# A nanobody against phosphomannose isomerase

The surface this nanobody covers on phosphomannose isomerase from Raoultella terrigena is a largely hydrophobic stretch of β-strands and adjoining loops. Structures and binding verdicts alike come from computation, not measurement.

Target sequence: MPKAKAGGRSARACTSASFIETRRHWFSAPVTHHTHGGVNVLNLVEGAEAVVDSPSGAFAPFNVRYAETFIIPAAVGEYRISPSGQGIGQQLATIKAWVRG

Starting nanobody: QVQLVESGGGLVQAGGSLRLSCAASGRDFSDYTMAWFRQAPGKEREFVAAVTWDGIAAYADSVKGRFTISRDNAKNTVFLQMNSLKPEDTAVYYCAAKDPRRTFKLRDSPPYWGQGTQVTVSS

Co-folded model of the target and the binder:
Amino acid sequence: MPKAKAGGRSARACTSASFIETRRHWFSAPVTHHTHGGVNVLNLVEGAEAVVDSPSGAFAPFNVRYAETFIIPAAVGEYRISPSGQGIGQQLATIKAWVRG
Amino acid sequence: QVQLVESGGGLVQAGGSLRLSCAASGRDFSDYTMAWFRQAPGKEREFVAAVTWDGIAAYADSVKGRFTISRDNAKNTVFLQMNSLKPEDTAVYYCAAKDPRRTFKLRDSPPYWGQGTQVTVSS
């Protein structure tokens, strides 16, 4: 963890200190995600099909199938992933990668 | 005028290595996802690798563990280090850029392409 100065920001945030985090998320009903100002890269690793949409309308809904990788831009903010098609009734999972820091 | 210019291609023996570079100009691509695609003769263009502006990389299964994509945003340049090359890697390699404000699947065709650099891997 980079150190922060009193009343200031981290002295080491420059060209360097980024950690790529990954997390597996299981779901069988719609789930909300948030980009938190960073690009999110996701892969559907369990389940047949999901739909990705934007409650705020930042992008048009699109379907993803098993093993597909997709990218959500940093500016999107909130987005939702829901079982769809052959994925309805399954437990699905995504692996999400993003940069922490 | 937006340009993506690939370099570093050539003829190499199987098992060898090459490093491709892509210089971008005419636009700041520092917040774009940058990618490499390739096209062998008579084949459809296929995805090879991509890297987000903040450093997340993804690869086609056929190149995982052998190729590494990287970028230098200060120089507006993206690289593809290709190790353990096989004759099947023979193709024209294209640098590409994806709009940072749009969602996309990695295999989707990007709006910006370079002219390509030939890589030939002899057996």
């Amino acid at each position: 963890m980079p150190k922060a100065k009193a009343g200031g920001r981290s002295a080491r945030a420059c060209t360097s200190a980024s950690f790529i985090e990954t997390r597996r998320h299981w779901f069988s009903a719609p789930v909300t995600h948030h980009t938190h100002g960073g690009v999110n890269v996701l892969n559907l690793v369990e389940g047949a099909e999901a739909v990705v949409d934007s409650p705020s309308g930042a992008f048009a809904p699109f379907n993803v199938r098993y093993a597909e990788t997709f990218i959500i831009p940093a500016a999107v903010g909130e987005y939702r992933i829901s079982p769809s098609g052959q994925g309805i009734g399954q437990q699905l999972a995504t692996i999400k990668a993003w940069v922490r820091g | 005028q937006v340009q993506l210019v690939e370099s570093g291609g050539g003829l190499v023996q199987a098992g060898g290595s090459l490093r491709l570079s892509c210089a971008a100009s005419g636009r700041d691509f520092s917040d774009y996802t940058m990618a490499w695609f390739r096209q062998a003769p008579g084949k459809e263009r296929e995805f090879v690798a991509a890297v987000t502006w903040d450093g997340i990389a993804a690869y086609a299964d056929s190149v995982k563990g052998r190729f590494t994509i990287s970028r230098d945003n200060a120089k507006n340049t993206v690289f593809l280090q290709m190790n353990s090359l096989k004759p099947e890697d023979t193709a024209v390699y294209y640098c590409a850029a994806k709009d940072p404000r749009r969602t996309f699947k990695l295999r989707d065709s990007p709006p910006y392409w370079g002219q390509g650099t030939q890589v030939t891997v002899s057996s």

Numbering is sequential along each chain. In the binder's CDR2 loop, Thr52 and Trp53 rest on target Val39, Asp54 meets target Val99, and Ile56 sits among target Ile20, Val41, Ala97, Trp98 and Val99. In CDR3, Phe104 and Leu106 form backbone hydrogen bonds with target Ile71 and Thr69, respectively, while Lys105 makes a salt bridge with target Glu68. Each variant is built on the best design so far, the incumbent, and compared with it.

## CDR3 and the target's phenylalanines

The first variant has valine in place of Thr103 and serine in place of Arg107, both in CDR3, and is expected to be a stronger binder. Like the threonine, Val103 lies against target Phe59, Phe62, Ile72 and Pro73. Ser107 grazes target Glu68, whereas the arginine has no lasting partner, and binder Thr52 eases off target Val39. Trading a hydroxyl for a methyl plausibly suits the nonpolar patch, but neither substitution is tested alone. Both are carried forward.

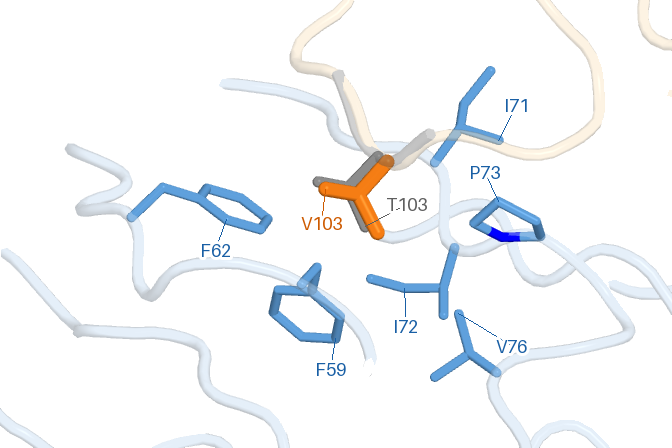
Valine (orange) in place of Thr103 (gray), with target residues including Phe59, Phe62, Ile72 and Pro73 in blue. These views use one predicted model apiece and draw its polar contacts as dashes; only those that persist from model to model count as bonds in the text.

## The loops around target Val39, Val41 and Ile71

With asparagine in place of Asp54 in CDR2, predicted affinity is essentially unchanged. Either side chain leans on target Val99, suggesting that the charge matters little here. Binder Trp53 loses its contact with target Val39, and the incumbent stays.

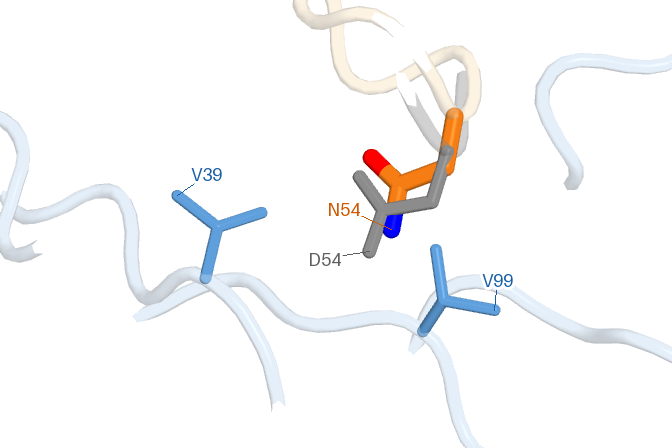
Asparagine in place of Asp54, beside target Val39 and Val99.

Isoleucine in place of both Thr33 in CDR1 and Thr52 in CDR2 is expected to reduce affinity sharply. In the incumbent, both threonines brush target Ile71, and Thr52 also skims target Val39 and Val41. The variant cannot be placed reliably on the target, so crowding by the larger side chains is only a guess.

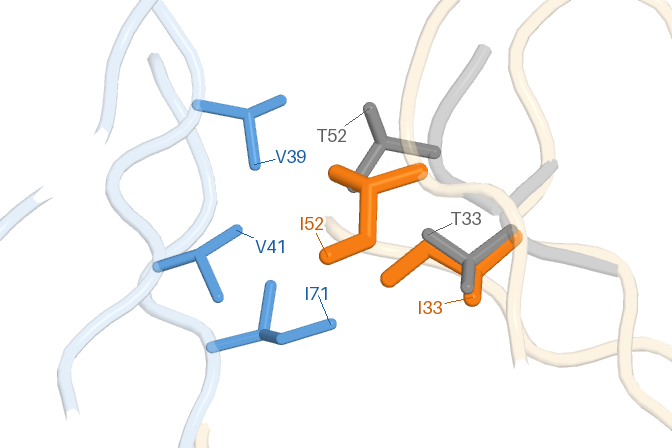
Isoleucines in place of Thr33 and Thr52, overlaid on the earlier pose, with target Val39, Val41 and Ile71.

A variant with tyrosine in place of Ile56 in CDR2 and valine in place of Leu106 in CDR3 is expected to be a much weaker binder. The original residues cover the patch around target Trp98 and the strand at target Thr69 and Ile71, respectively. No dependable binding geometry emerges, and either substitution could be responsible.

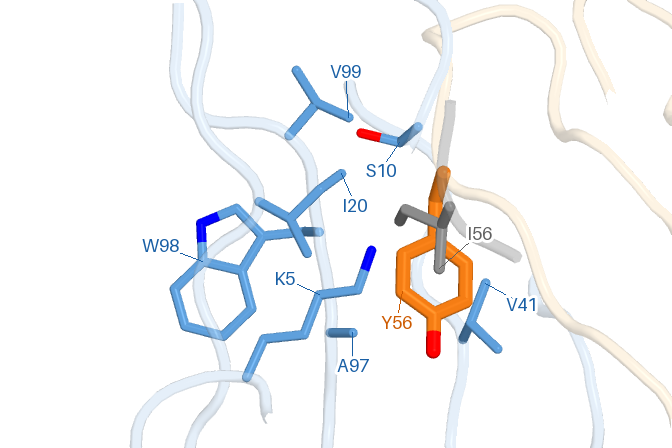
Tyrosine in place of Ile56, with target residues including Ile20, Val41 and Trp98.

Alanine in place of Pro100 in CDR3 is expected to enhance affinity. Both residues only graze target Pro73, and binder Trp53 slips from target Val39, so the contacts do not explain the gain. Removing proline's ring may let the loop settle more comfortably. Ala100 joins the incumbent.

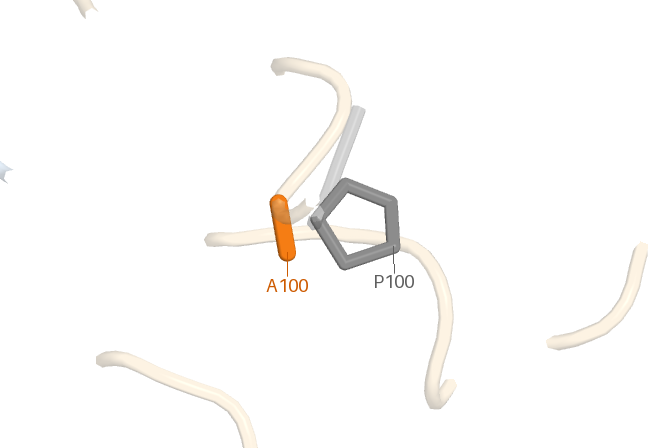
Alanine in place of Pro100, with no target residue close enough to draw.

Predicted affinity is far lower with leucine in place of Thr52 in CDR2. Threonine rests on target Val39 in this incumbent, and leucine reaches target Val41 as well. The added contact brings no net benefit, perhaps because the space suits only a small side chain.

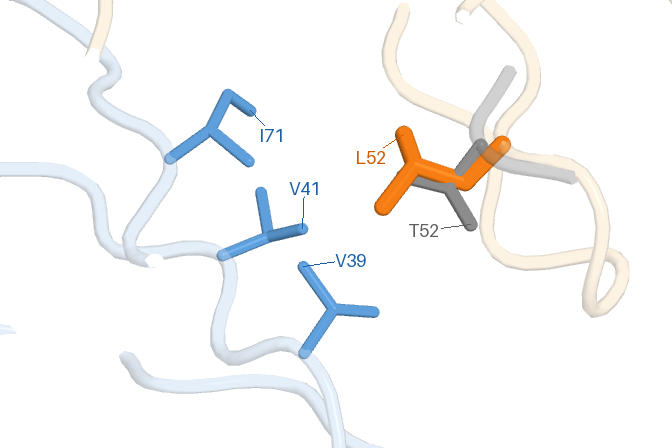
Leucine in place of Thr52, near target Val39, Val41 and Ile71.

Asparagine in place of Asp54, now alongside Ala100, leaves predicted affinity about level. The aspartate touches target Val39 and Val99, while the asparagine keeps only the latter. Their similar shapes seem to serve equally well, and Asp54 remains.

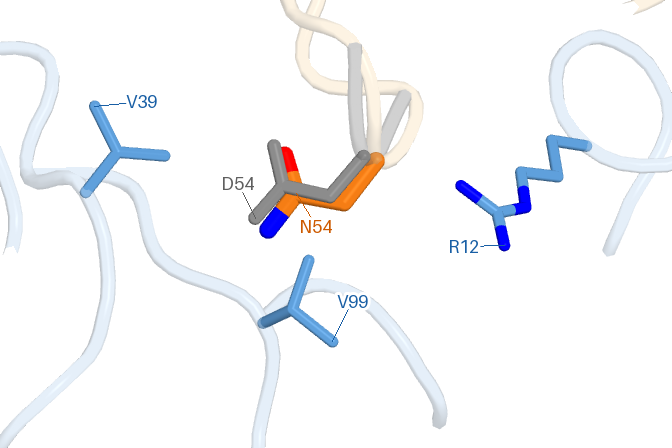
Asparagine in place of Asp54, with target Arg12, Val39 and Val99.

Methionine in place of Ile56 in CDR2 is expected to reduce affinity. It meets the same target residues, but contacts change elsewhere. Binder Asp54 and Lys105 lose their packing against target Val99 and Glu68, respectively, while binder Thr52 gains target Ile71 and binder Ser107 hydrogen-bonds to target Glu68. A flexible, unbranched chain may fit this hydrophobic patch less snugly than isoleucine.

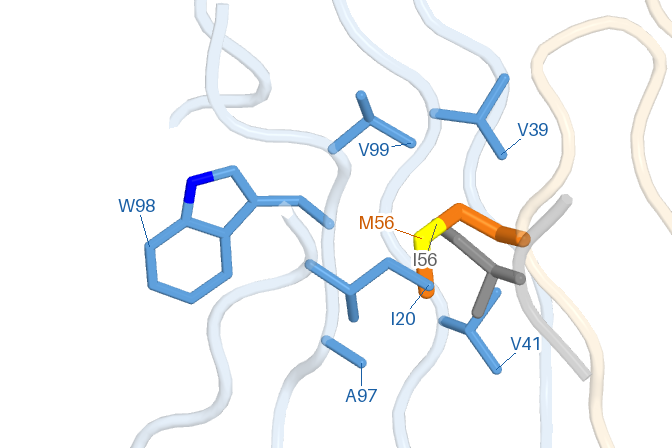
Methionine in place of Ile56, among target Ile20, Val39, Val41, Ala97, Trp98 and Val99.

With threonine in place of Ala100 in CDR3, the nanobody is expected to be a weaker binder. Threonine keeps the glancing contact with target Pro73 and adds one with target Val39, which hardly explains the loss. Since alanine also outperforms proline, the loop may prefer a small residue that restricts its backbone less.

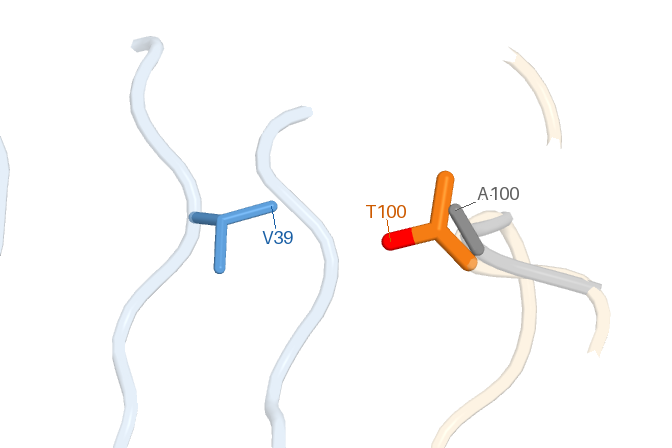
Threonine in place of Ala100, near target Val39.

Tyrosine in place of Ile56, together with aspartate in place of Ala57 in CDR2, gives much lower predicted affinity. Tyr56 retains target Ile20, Val41 and Ala97 but loses Trp98 and Val99. Binder position 57 exchanges faint contact with target Met1 and Pro2 for faint contact with target Ile20, and the nanobody shifts on the surface. The bulky ring, the new charge beside a nonpolar residue, or both may be at fault.

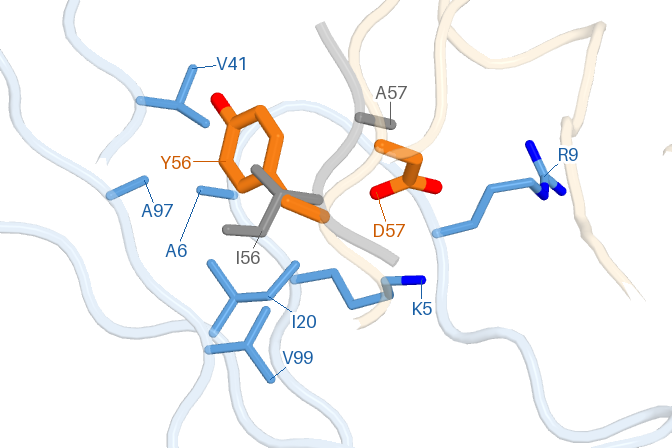
Tyrosine in place of Ile56 and aspartate in place of Ala57, with target residues including Ile20, Val41, Ala97 and Val99.

## The flanks of CDR3 and the CDR2 patch

Predicted affinity is higher with aspartate in place of Pro111, near the end of CDR3. Neither residue makes lasting contact with the target, so the contacts offer no explanation. An indirect effect on loop shape or charge is possible. This variant becomes the incumbent.

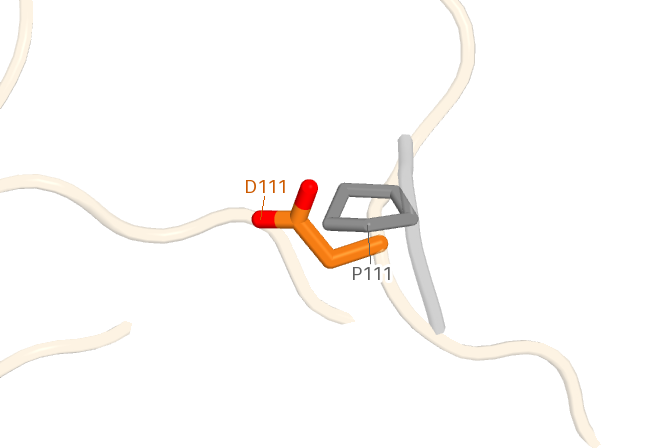
Aspartate in place of Pro111, with no target residue near enough to show.

Combining tyrosine in place of Ile56 in CDR2 with phenylalanine in place of Arg102 in CDR3 is expected to reduce affinity greatly. Binder position 102 skims target Ile71 and Pro73 before and after, whereas Tyr56 again gives up target Trp98 and Val99. The tyrosine is common to three poor variants and is the likelier cause, although it is never tested alone.

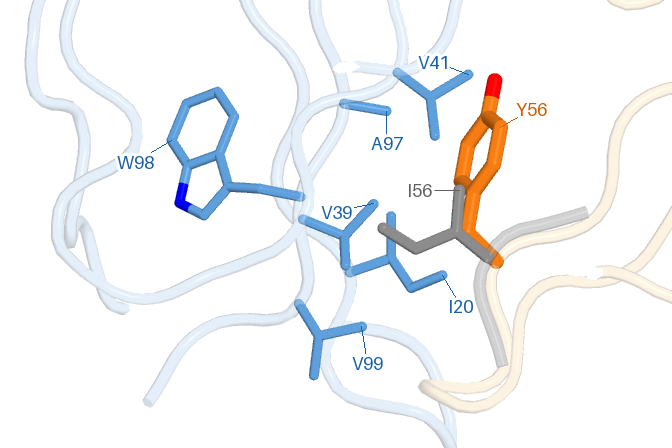
Tyrosine in place of Ile56, with target Ile20, Val39, Val41, Ala97, Trp98 and Val99.

## The target strand from Glu68 to Ile72

Glutamine in place of Leu106 in CDR3 makes little difference to predicted affinity. Leucine's packing against target Thr69 and Ile71 gives way to contact with target Glu68, though glutamine still hydrogen-bonds to the Thr69 backbone. Binder Val103 loses target Ile72 and Pro73, and binder Lys105 loses its hydrogen bond to the backbone of target Asn63. In return, binder Thr52 and Ala58 settle against target Ile71 and Thr69, respectively, and binder Lys64 hydrogen-bonds to target Asn43. Gains and losses appear to cancel, and Leu106 stays.

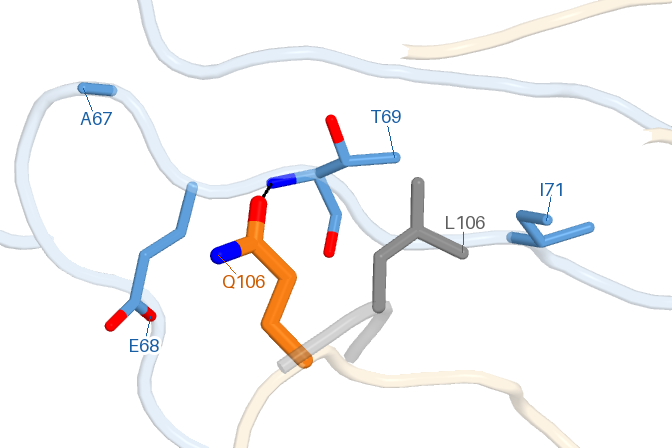
Glutamine in place of Leu106, beside target Ala67, Glu68, Thr69 and Ile71.

The variant with asparagine in place of Asp54 in CDR2 and tyrosine in place of Phe104 in CDR3 is expected to be a far weaker binder. Asn54 loses target Val39 as before, and Tyr104 preserves both the packing and the backbone hydrogen bond with target Ile71, so the contacts reveal little. Because asparagine alone is neutral in earlier incumbents, suspicion falls on the tyrosine, whose hydroxyl may be costly to bury.

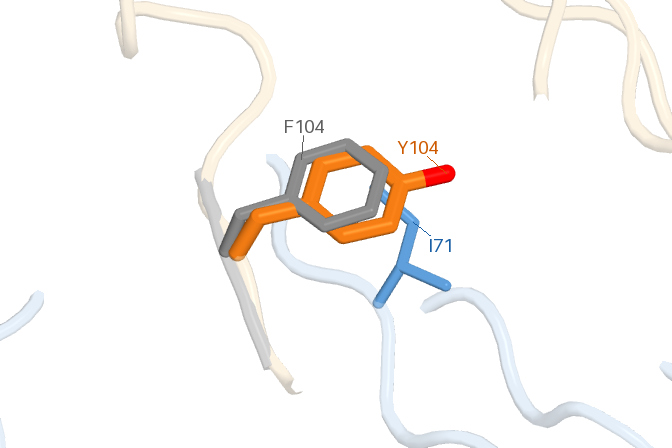
Tyrosine in place of Phe104, beside target Ile71.

Lysine in place of Arg101 and arginine in place of Leu106, both in CDR3, are together expected to reduce affinity. Binder position 101 still just reaches target Pro73. Arg106 lies against target Glu68, giving up leucine's backbone hydrogen bond and its packing with target Thr69 and Ile71. Binder Lys105 loses its salt bridge and binder Val103 loses target Ile72 and Pro73, although binder Thr52 gains target Ile71. Arginine may disturb the strand pairing and compete for the glutamate, but its effect is not isolated.

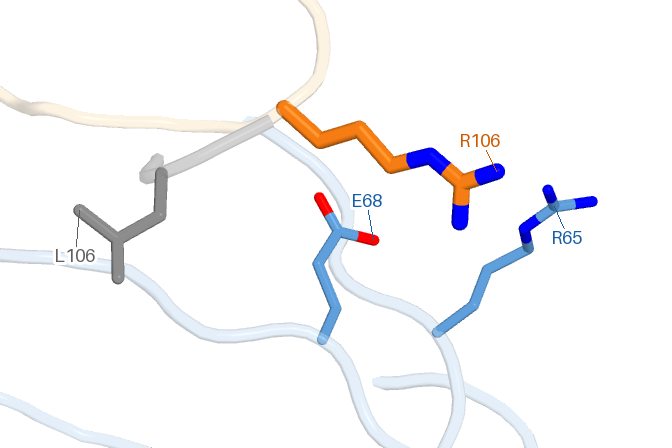
Arginine in place of Leu106, with the old binder overlaid on the new pose, near target Arg65 and Glu68.

## CDR1 and CDR2 near target Ile71 and Ile20

With aspartate in place of Thr33 in CDR1 and serine in place of Gly55 in CDR2, predicted affinity is far lower. The original residues lightly touch target Ile71 and Ile20, respectively, and the variant's position on the target is too uncertain to interpret. A charge beside a hydrophobic surface could be unfavorable, as could losing glycine's flexibility.

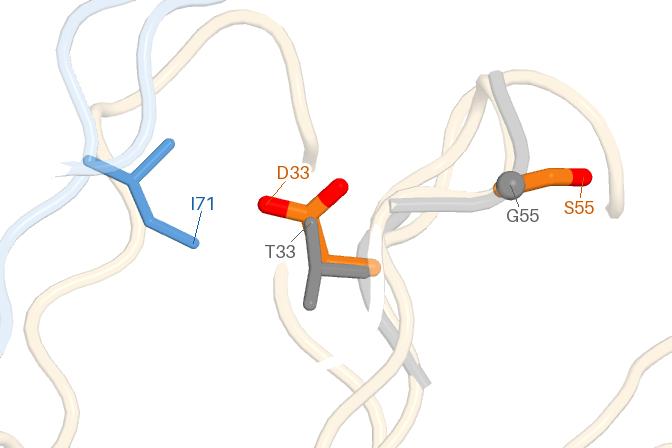
Aspartate in place of Thr33 and serine in place of Gly55, overlaid on the earlier pose, with target Ile71.

Valine in place of Ile56 in CDR2 is expected to make a weaker binder. Shorter by one carbon, it keeps target Val41, Ala97 and Trp98 but loses Ile20 and Val99. A new hydrogen bond from binder Asp54 to the backbone of target Val39 apparently does not make up for the lost packing.

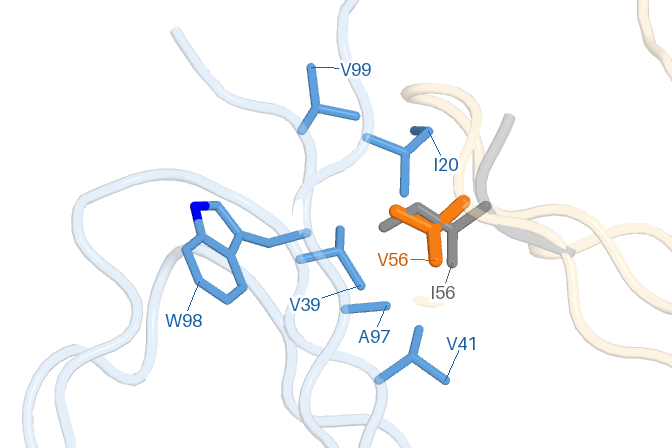
Valine in place of Ile56, among target Ile20, Val39, Val41, Ala97, Trp98 and Val99.

## The whole interface

The best design carries valine in place of Thr103, serine in place of Arg107, alanine in place of Pro100 and aspartate in place of Pro111. It is expected to be a much stronger binder than the starting nanobody, and its interface is modelled with confidence.

Final nanobody: QVQLVESGGGLVQAGGSLRLSCAASGRDFSDYTMAWFRQAPGKEREFVAAVTWDGIAAYADSVKGRFTISRDNAKNTVFLQMNSLKPEDTAVYYCAAKDARRVFKLSDSPDYWGQGTQVTVSS

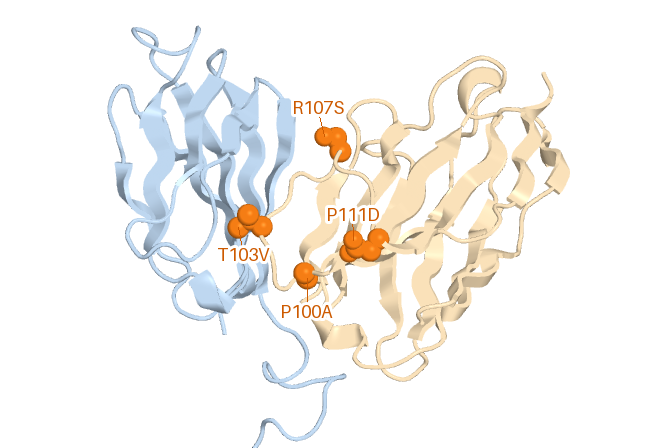
The final complex, with the target pale blue, the binder pale orange and side chains that differ from the start as orange spheres.

The predictions favor a binder anchored by position 56 in CDR2 and positions 103 to 106 in CDR3. Isoleucine at 56 suits the patch around target Trp98 better than methionine or valine. In CDR3, the favored arrangement has a compact nonpolar residue at 103 against target Phe59 and Phe62, phenylalanine at 104 on target Ile71, and lysine at 105 paired with target Glu68. Position 106 accepts leucine or glutamine, both of which hydrogen-bond to the backbone of target Thr69.

Around these anchors, the predictions favor alanine at binder position 100 and aspartate at 111 over proline, and accept aspartate or asparagine at 54. Serine at 107 is supported only together with Val103. They argue against leucine at 52 and threonine at 100 and, less certainly because the evidence comes from paired substitutions, against tyrosine at 56 or 104, arginine at 106, and replacing Thr33 or Gly55.